# A minibinder on the tryptophan face of UPF0102 protein DRI52_02280

An exposed tryptophan is the landmark of this site. It sits on a helix of the target, UPF0102 protein DRI52_02280 from an unclassified Chloroflexota bacterium, and a 68-residue helical minibinder is docked against it.

Target sequence: MSRARKQLGQWGEDLAARYLQERGYVIRARNYRYSNVGEMDLVTERDGQLVFVEVRTRRGNAYGTPEESITSAKQARLAEVAQAYVQEHEWAGDWQIDVVAVELTPRGQLLRVTHLPNAIEGR

Starting binder sequence: MDRFSDLLSRFVAAPTVDLSMLTVEAGEPKSPSELLRRLEAVRPRVPSDEASQLMFRVLVDMTERRMQ

Co-folded model of the target and the binder:
Amino acid sequence: MSRARKQLGQWGEDLAARYLQERGYVIRARNYRYSNVGEMDLVTERDGQLVFVEVRTRRGNAYGTPEESITSAKQARLAEVAQAYVQEHEWAGDWQIDVVAVELTPRGQLLRVTHLPNAIEGR
Amino acid sequence: MDRFSDLLSRFVAAPTVDLSMLTVEAGEPKSPSELLRRLEAVRPRVPSDEASQLMFRVLVDMTERRMQ
């Protein structure tokens, strides 16, 4: 694991969190881990709805979009982590899992941040 | 690592920050206040696209949180 890749992931999460906060989301948790199943990058809330967020950061014009590269296995793990959070906090309201894609140019400059609501099936 | 050194480490790793905008003539900033003043001085040169502006706001916010 390169230090640069780890720090880029941290920047992706910071950008996603700020992007969402500017749009009325409240950050409830970061890097919520459930057992050895997986980790949710952000747990947020807006208007009484719990919104789990997977942040995907990519450089260059790789195959597929960031949201298309999430495997079925990864999606299932994210759903399990979200369900664990919902149960642990006894959340009775609506919830969903979103993707925030952070795209960089080949030179590493931030190109755009894209929010994809309800991109991962949680139930 | 102290809080300011951690902040500088994050700036070095930032995907859109051209550090030369912040270090011309004066070398490495020595405090969050100095860094914030430099960030504000370069604000007019930040490209107007959404990504650049978002990145800049994150950098300012991180610096302000470390003000004493």

The tryptophan is the target's W11. Along the same helix lie Q7, L8, D14, L15, R18, Y19 and E22, so greasy and charged side chains alternate within a small area. Nearby loop residues, R107 to L110, form a second edge.

The starting binder met this surface with two main segments. The end of its helix 1 and the loop after it (R10 to T16) reached W11, D14 and the 107–110 loop. Its helix 4 (E50 to M62) lay along the target helix, with L54, M55, V58, L59 and M62 on the greasy residues and R57 and D61 pairing with E22 and R18.

Both the structures and the effects on binding described here were computed from models; no experiment has tested them. Each trial applied its mutations to the working design, the best version so far, and replaced it only if the prediction improved.

## Trial 1: F11Y/R57W

On this prediction, F11Y/R57W would make binding far weaker, so the starting binder remained the working design. F11, in helix 1, had only grazed the target's W11. R57, in helix 4, had paired with the target's E22 while sitting near the like-charged R18. The model could not place the variant reliably, so its new contacts are unknown. One likely factor is that tryptophan has no charge with which to answer E22, though the two mutations were not separated.

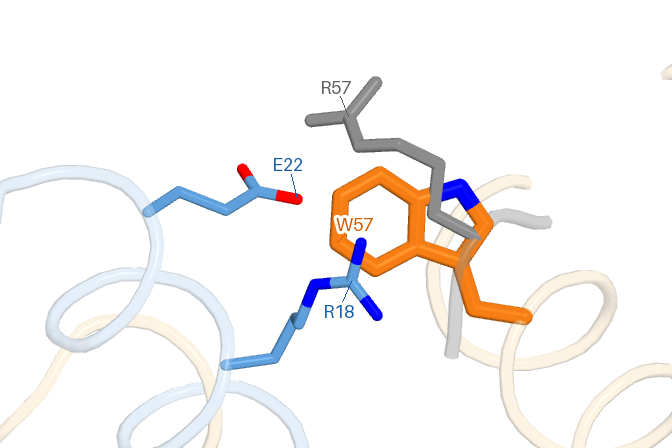
Close-up of R57W beside the target's R18 and E22, with the old side chain in gray, the new one in orange and the target's residues in blue, the variant being laid onto the earlier pose. Each close-up shows one of several predicted models, with close polar atoms joined by dashes; a bond that most other predictions lack is treated as absent in the text.

## Trial 2: R10L/P15A

Against the working design, the R10L/P15A variant tied on predicted affinity, and it was not carried forward. R10, near the end of helix 1, had made a salt bridge with the target's D14 and a backbone hydrogen bond to W11; L10 packed on W11 instead. P15, in the following loop, had touched L8, W11 and L104; A15 kept none of these but made a backbone hydrogen bond to Q109. The binder shifted, bringing L54 onto L110 and M55 onto Q109, while M55 left L15. The gains and losses may simply have balanced.

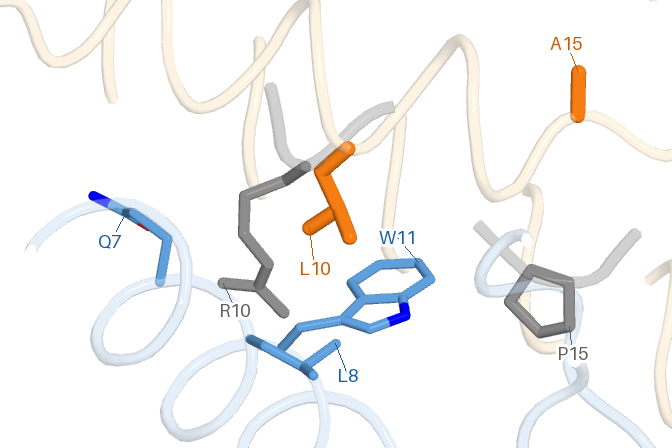
Close-up of R10L and P15A with the target's Q7, L8 and W11, the old binder laid onto the new pose.

## Trial 3: P15L/M62F

Under P15L/M62F, the interface with the target was predicted to become far weaker, and the working design stayed unchanged. P15 was the loop residue resting on the target's L8, W11 and L104, and M62, late in helix 4, packed on W11. Both replacements are hydrophobic, so lost greasiness is not the obvious problem. The variant had no dependable pose, and the contacts do not explain the drop.

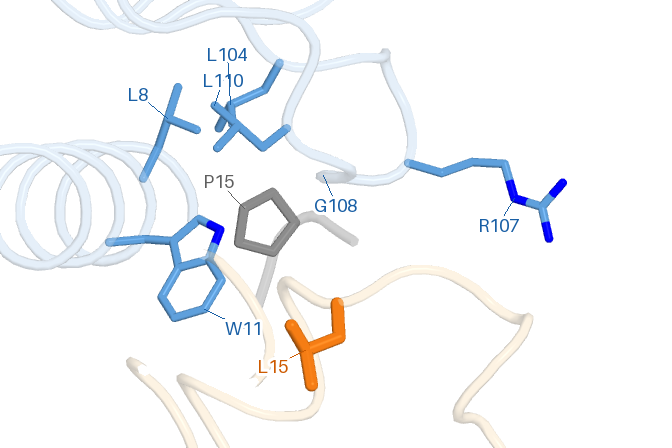
Close-up of P15L with the target's L8, W11, L104, R107, G108 and L110.

## Trial 4: A51G/M55R

The A51G/M55R variant was predicted to bind the target far worse, and it was set aside. In helix 4, A51 had packed on the target's L110, and M55 on W11 and L15. No trustworthy placement emerged for the variant. A plausible reason is that M55R put a charged side chain where a hydrophobic one had been covering hydrophobic residues. A51G also removed a small contact group, and its share of the loss is unknown.

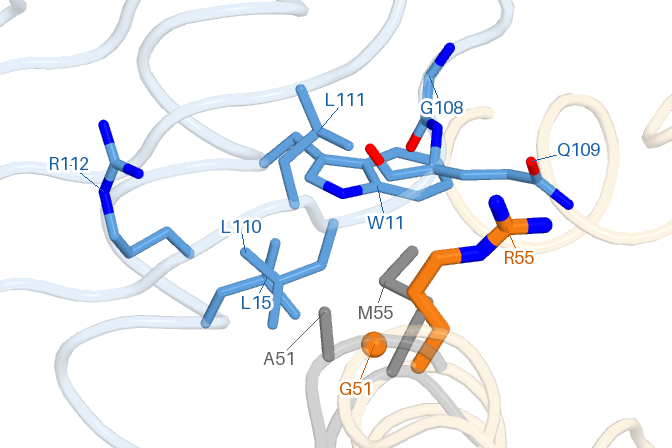
Close-up of A51G and M55R with the target's W11, L15, G108, Q109, L110, L111 and R112.

## Trial 5: R10M/L54F

On this prediction, R10M/L54F would make binding weaker, and the working design was kept. R10M removed the charge that had paired with the target's D14. L54F replaced a helix 4 leucine that packed on L15, R18 and Y19 with a bulkier aromatic. The predicted pose was too uncertain to show what replaced these contacts. Since losing R10's charge had been tolerated alongside P15A, the larger side chain at 54 may be the greater burden, but this pair does not prove it.

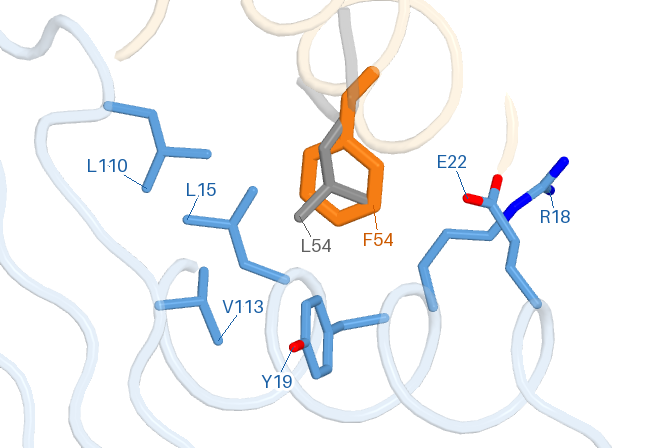
Close-up of L54F with the target's L15, R18, Y19, E22, L110 and V113.

## Trial 6: P15M/E50L

Against the working design, the P15M/E50L variant lost on predicted affinity, and neither mutation was retained. P15 held its loop position against the target's L8, W11 and L104. E50, at the start of the helix 4 contact surface, made a salt bridge with R23. Leucine cannot make that charged pair, which may account for part of the loss. The modelled pose was unreliable, however, and P15M changed at the same time.

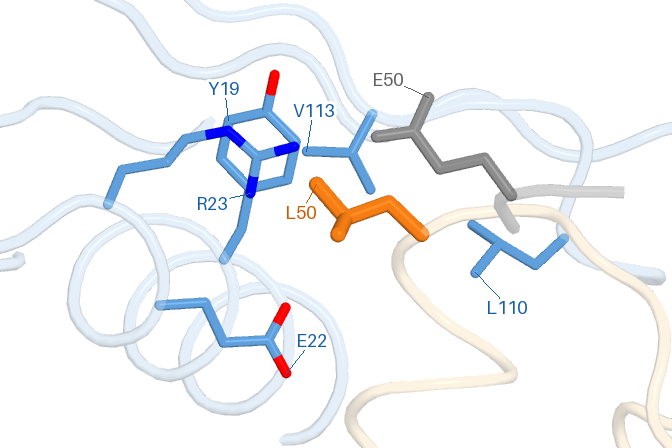
Close-up of E50L with the target's Y19, E22, R23, L110 and V113, the variant laid onto the earlier pose.

## Trial 7: F11M/A13S

Under F11M/A13S, the interface with the target was predicted to become far weaker, so the starting binder was still the working design. Both residues are in helix 1. F11 only brushed the target's W11, and A13 packed on Q7. Such modest contacts do not account for so large a loss, and the variant's own contacts could not be read with confidence. The cause, and which mutation mattered more, remain open.

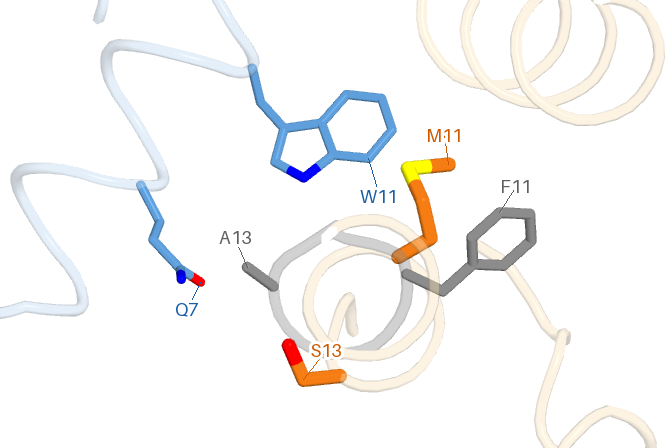
Close-up of F11M and A13S with the target's Q7 and W11, the variant laid onto the earlier pose.

## Trial 8: R3A/M62K

The R3A/M62K variant was predicted to bind the target far better, and both mutations entered the working design. The binder's R3, in helix 1, had no steady target contact before or after the change. At position 62, the lysine still packed on the target's W11 and added a salt bridge with D14. That opposite-charge pair is a reasonable explanation for some of the gain.

The binder also shifted. T16 gained a backbone hydrogen bond to R59, and D18 made contact with R107, including a hydrogen bond between backbones. In exchange, R10 lost its links to W11 and D14, and P15 left L104.

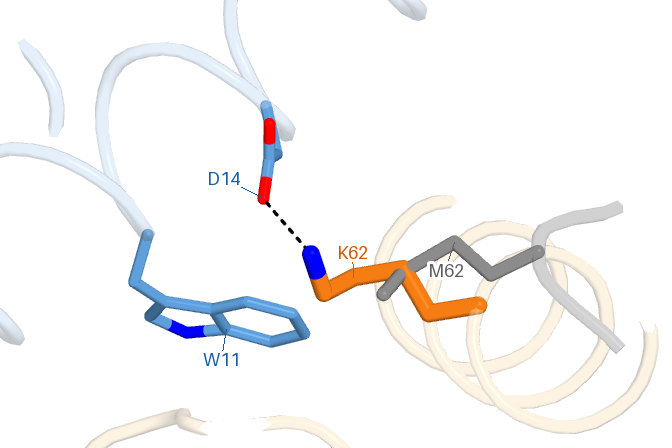
Close-up of M62K with the target's W11 and D14.

## Trial 9: S20L/V24E

On this prediction, S20L/V24E would make binding far weaker, and the working design kept its serine and valine. Both positions are in helix 2. S20 had barely met the target's R107 and V24 had touched nothing steadily; neither replacement made a steady contact. The binder moved, losing A14's packing on W11, T16's hydrogen bond to R59 and D18's backbone hydrogen bond with R107. Those losses fit the prediction, but do not show which mutation caused the shift.

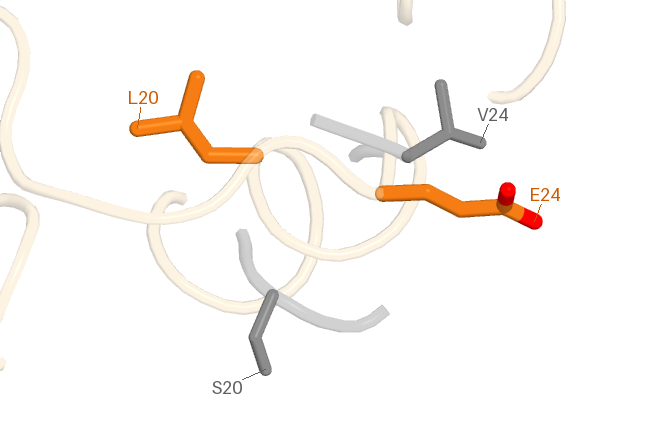
Close-up of S20L and V24E, the old binder laid onto the new pose, with no target residue close enough to be drawn.

## Trial 10: S20L/M21I

Against the working design, the S20L/M21I variant won on predicted affinity, and both mutations were carried forward. L20 and I21, neighbors in helix 2, now packed on the target's W11, where S20 and M21 had not. Two hydrophobic side chains against a large aromatic one probably helped.

The new pose also brought T16 onto G108 and V17 onto L104, with a backbone hydrogen bond between V17 and G108. A14 and P15 gave up their contacts with W11, and P15 left L8. Because S20L did well here, V24E becomes the likelier fault in the previous pair, though the partners differed.

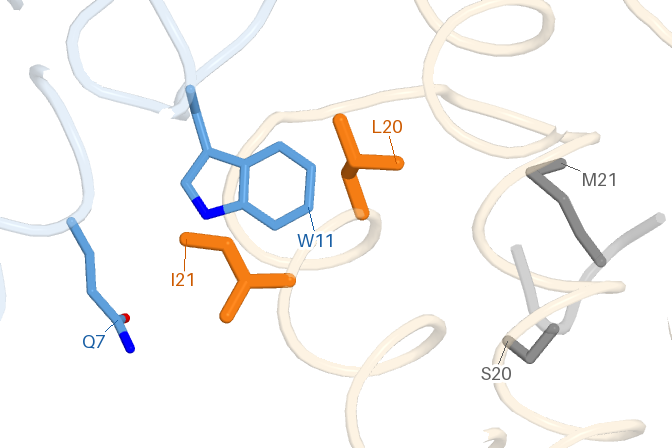
Close-up of S20L and M21I with the target's Q7 and W11, the old binder laid onto the new pose.

## Trial 11: S9A/V58A

Under S9A/V58A, the interface with the target was predicted to become stronger, and both alanines joined the working design. Position 9, in helix 1, had no steady target contact either way. V58, in the middle of helix 4, had packed on the target's W11, D14, L15 and R18, while A58 kept only R18.

Fewer contacts at that residue came with new ones elsewhere: V17 and L59 reached W11, and E25 formed a salt bridge with the target's R3. L54 lost L15 and L110. The smaller side chain may have let its neighbors settle closer to the tryptophan.

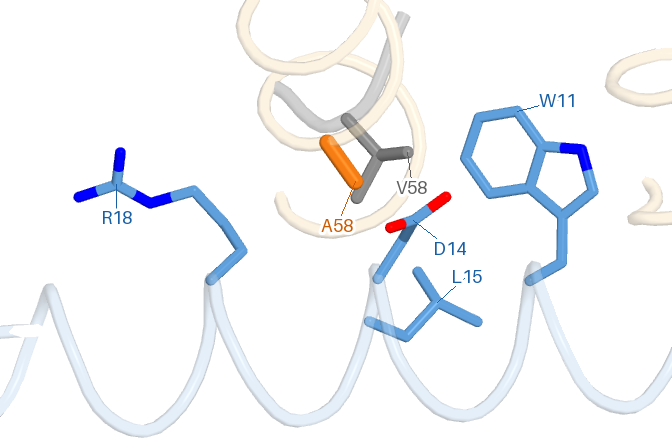
Close-up of V58A with the target's W11, D14, L15 and R18.

## Trial 12: L59I/R65K

The L59I/R65K variant was predicted to bind the target far worse, and the working design was unchanged. In helix 4, I59 still packed on the target's W11, as L59 had. R65 had paired with D14 and packed on R30 despite their like charges; K65 kept only the unfavorable closeness to R30. Losing the D14 pair probably hurt, even though lysine has the same charge. V17's packing on W11 and E25's salt bridge with R3 also vanished.

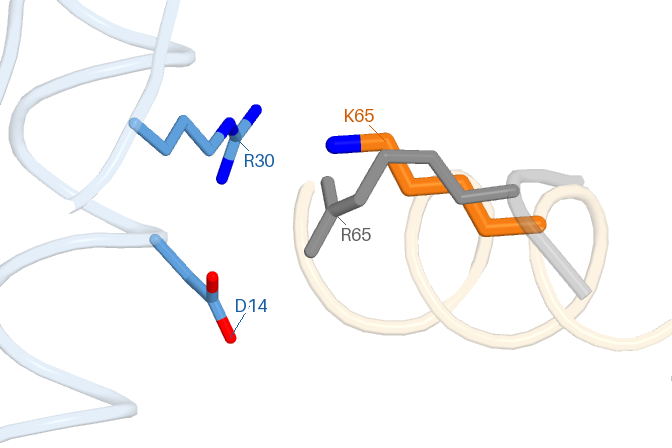
Close-up of R65K with the target's D14 and R30.

## Trial 13: A58V/D61N

On this prediction, A58V/D61N would make binding far weaker, so A58 and D61 stayed. V58 recovered packing on the target's W11, D14, L15 and R18, and L54 regained L15. Yet V17 and L59 left W11, and E25 lost R3. D61, one helical turn from R57 in helix 4, had made a salt bridge with R18, whereas N61 barely touched it. Asparagine's lack of charge is a likely contributor, alongside the bulk restored at 58.

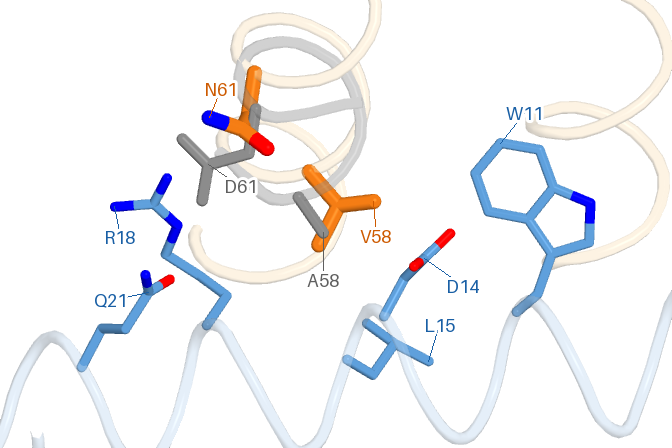
Close-up of A58V and D61N with the target's W11, D14, L15, R18 and Q21.

## Trial 14: D18R/I21K

Against the working design, the D18R/I21K variant lost heavily on predicted affinity, and it was dropped. In helix 2, D18 had paired with the target's R59, and I21 had packed on Q7 and W11. Neither replacement made a steady contact. Arginine would repel R59 rather than pair with it, a likely part of the loss. The pose shifted: R10, F11 and P15 picked up contacts with Q7, W11 and Q109, but T16 left G108 and V17 left both W11 and L104.

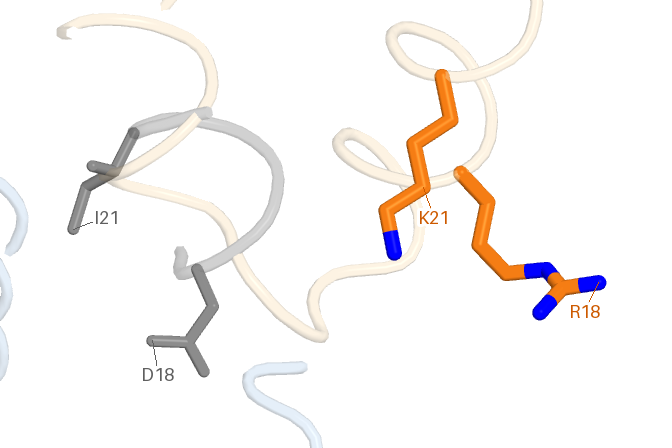
Close-up of D18R and I21K, the old binder laid onto the new pose, with no target residue close enough to be drawn.

## Trial 15: T16A/A58V

Under T16A/A58V, the interface with the target was predicted to become far weaker, and T16 and A58 were kept. In the loop, T16 had packed on the target's G108; A16 packed on W11 instead. V58 again covered W11, D14, L15 and R18. L54 gained L110 and M55 gained Q109, but V17 lost L104 and its backbone hydrogen bond with G108, and D18 lost its salt bridge with R59. Bulk at 58 may again have disturbed the fit, though T16A could have contributed.

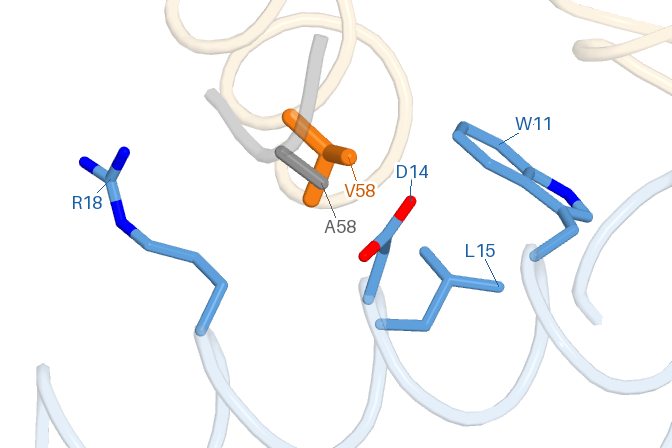
Close-up of A58V with the target's W11, D14, L15 and R18.

## Trial 16: M55L/K62E

The M55L/K62E variant was predicted to bind the target far worse, and the working design held. Both positions are in helix 4. M55 had packed on the target's L15 and L110, and K62 had packed on W11 while pairing with D14. Glutamate would put a negative charge near D14's own, a probable source of repulsion. No reliable pose was found, so the effect of M55L cannot be separated.

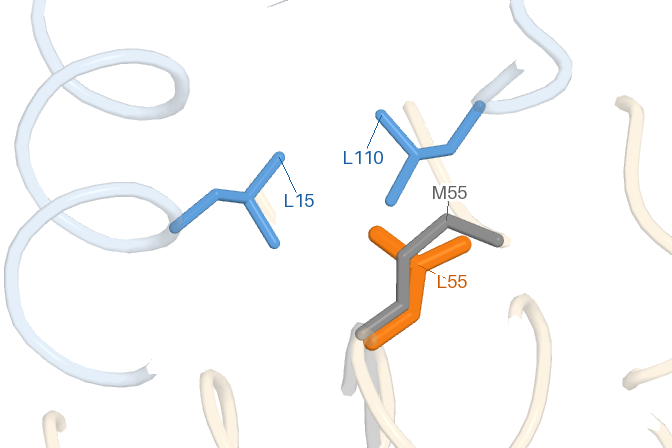
Close-up of M55L with the target's L15 and L110, the variant laid onto the earlier pose.

## Trial 17: A58V/M67R

On this prediction, A58V/M67R would make binding weaker, and neither mutation was adopted. Position 67, near the end of helix 4, had no steady target contact with either side chain. V58 gained the target's W11, D14 and L15 while keeping R18, and L54 regained L15. Meanwhile V17 and L59 left W11, and M55 left L15. This fits the idea that a larger residue at 58 buys its own contacts at its neighbors' expense.

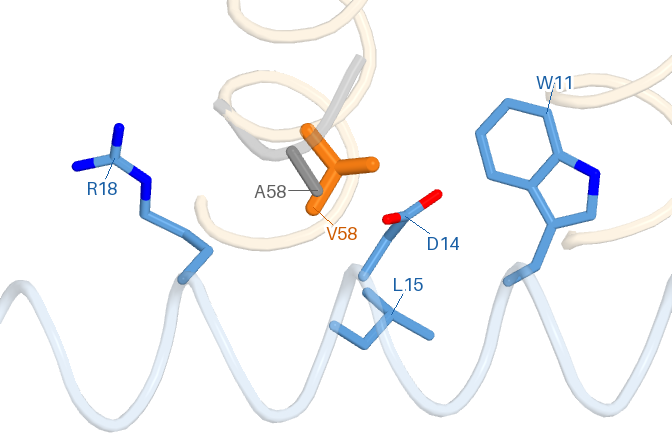
Close-up of A58V with the target's W11, D14, L15 and R18.

## The final design

The overall best was the working design from trial 11, carrying R3A, S9A, S20L, M21I, V58A and M62K. It was predicted to bind far better than the starting binder, with a confidently modelled interface.

Final binder sequence: MDAFSDLLARFVAAPTVDLLILTVEAGEPKSPSELLRRLEAVRPRVPSDEASQLMFRALVDKTERRMQ

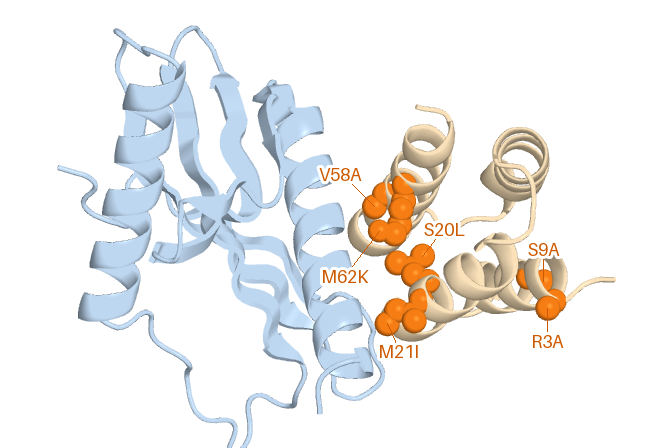
The whole final complex, with the target in pale blue, the binder in pale orange, and the side chains that differ from the start shown as orange spheres.

## What this target wants from a binder

The predictions favor hydrophobic side chains around the target's W11. In the final design V17, L20, I21, V24 and L59 share that job, and K62 adds its own packing. Charge at 21 or 24 appeared only in losing pairs. Position 58 favors small alanine: valine touched more of the target, yet lost with each of three different partners.

Around that center, charges should be matched. K62 and R65 suit the target's D14, D61 suits R18, R57 suits E22, D18 suits R59 and E25 suits R3. Swapping or removing charge at 18, 57, 61 or 62 coincided with predicted losses, although always alongside another mutation. At 65, arginine looks preferable to lysine, with the same caution.

At the other edge, T16 and V17 meet G108, while A51 and M55 cover L110. M55 is best left hydrophobic, but leucine also lost there in a pair, so greasiness alone may not suffice. L54 looks better than bulkier phenylalanine. P15 tolerated alanine beside R10L, while leucine and methionine appeared only in losing pairs. When choosing further mutations, the predictions favor judging the whole interface, not the number of contacts one new side chain makes.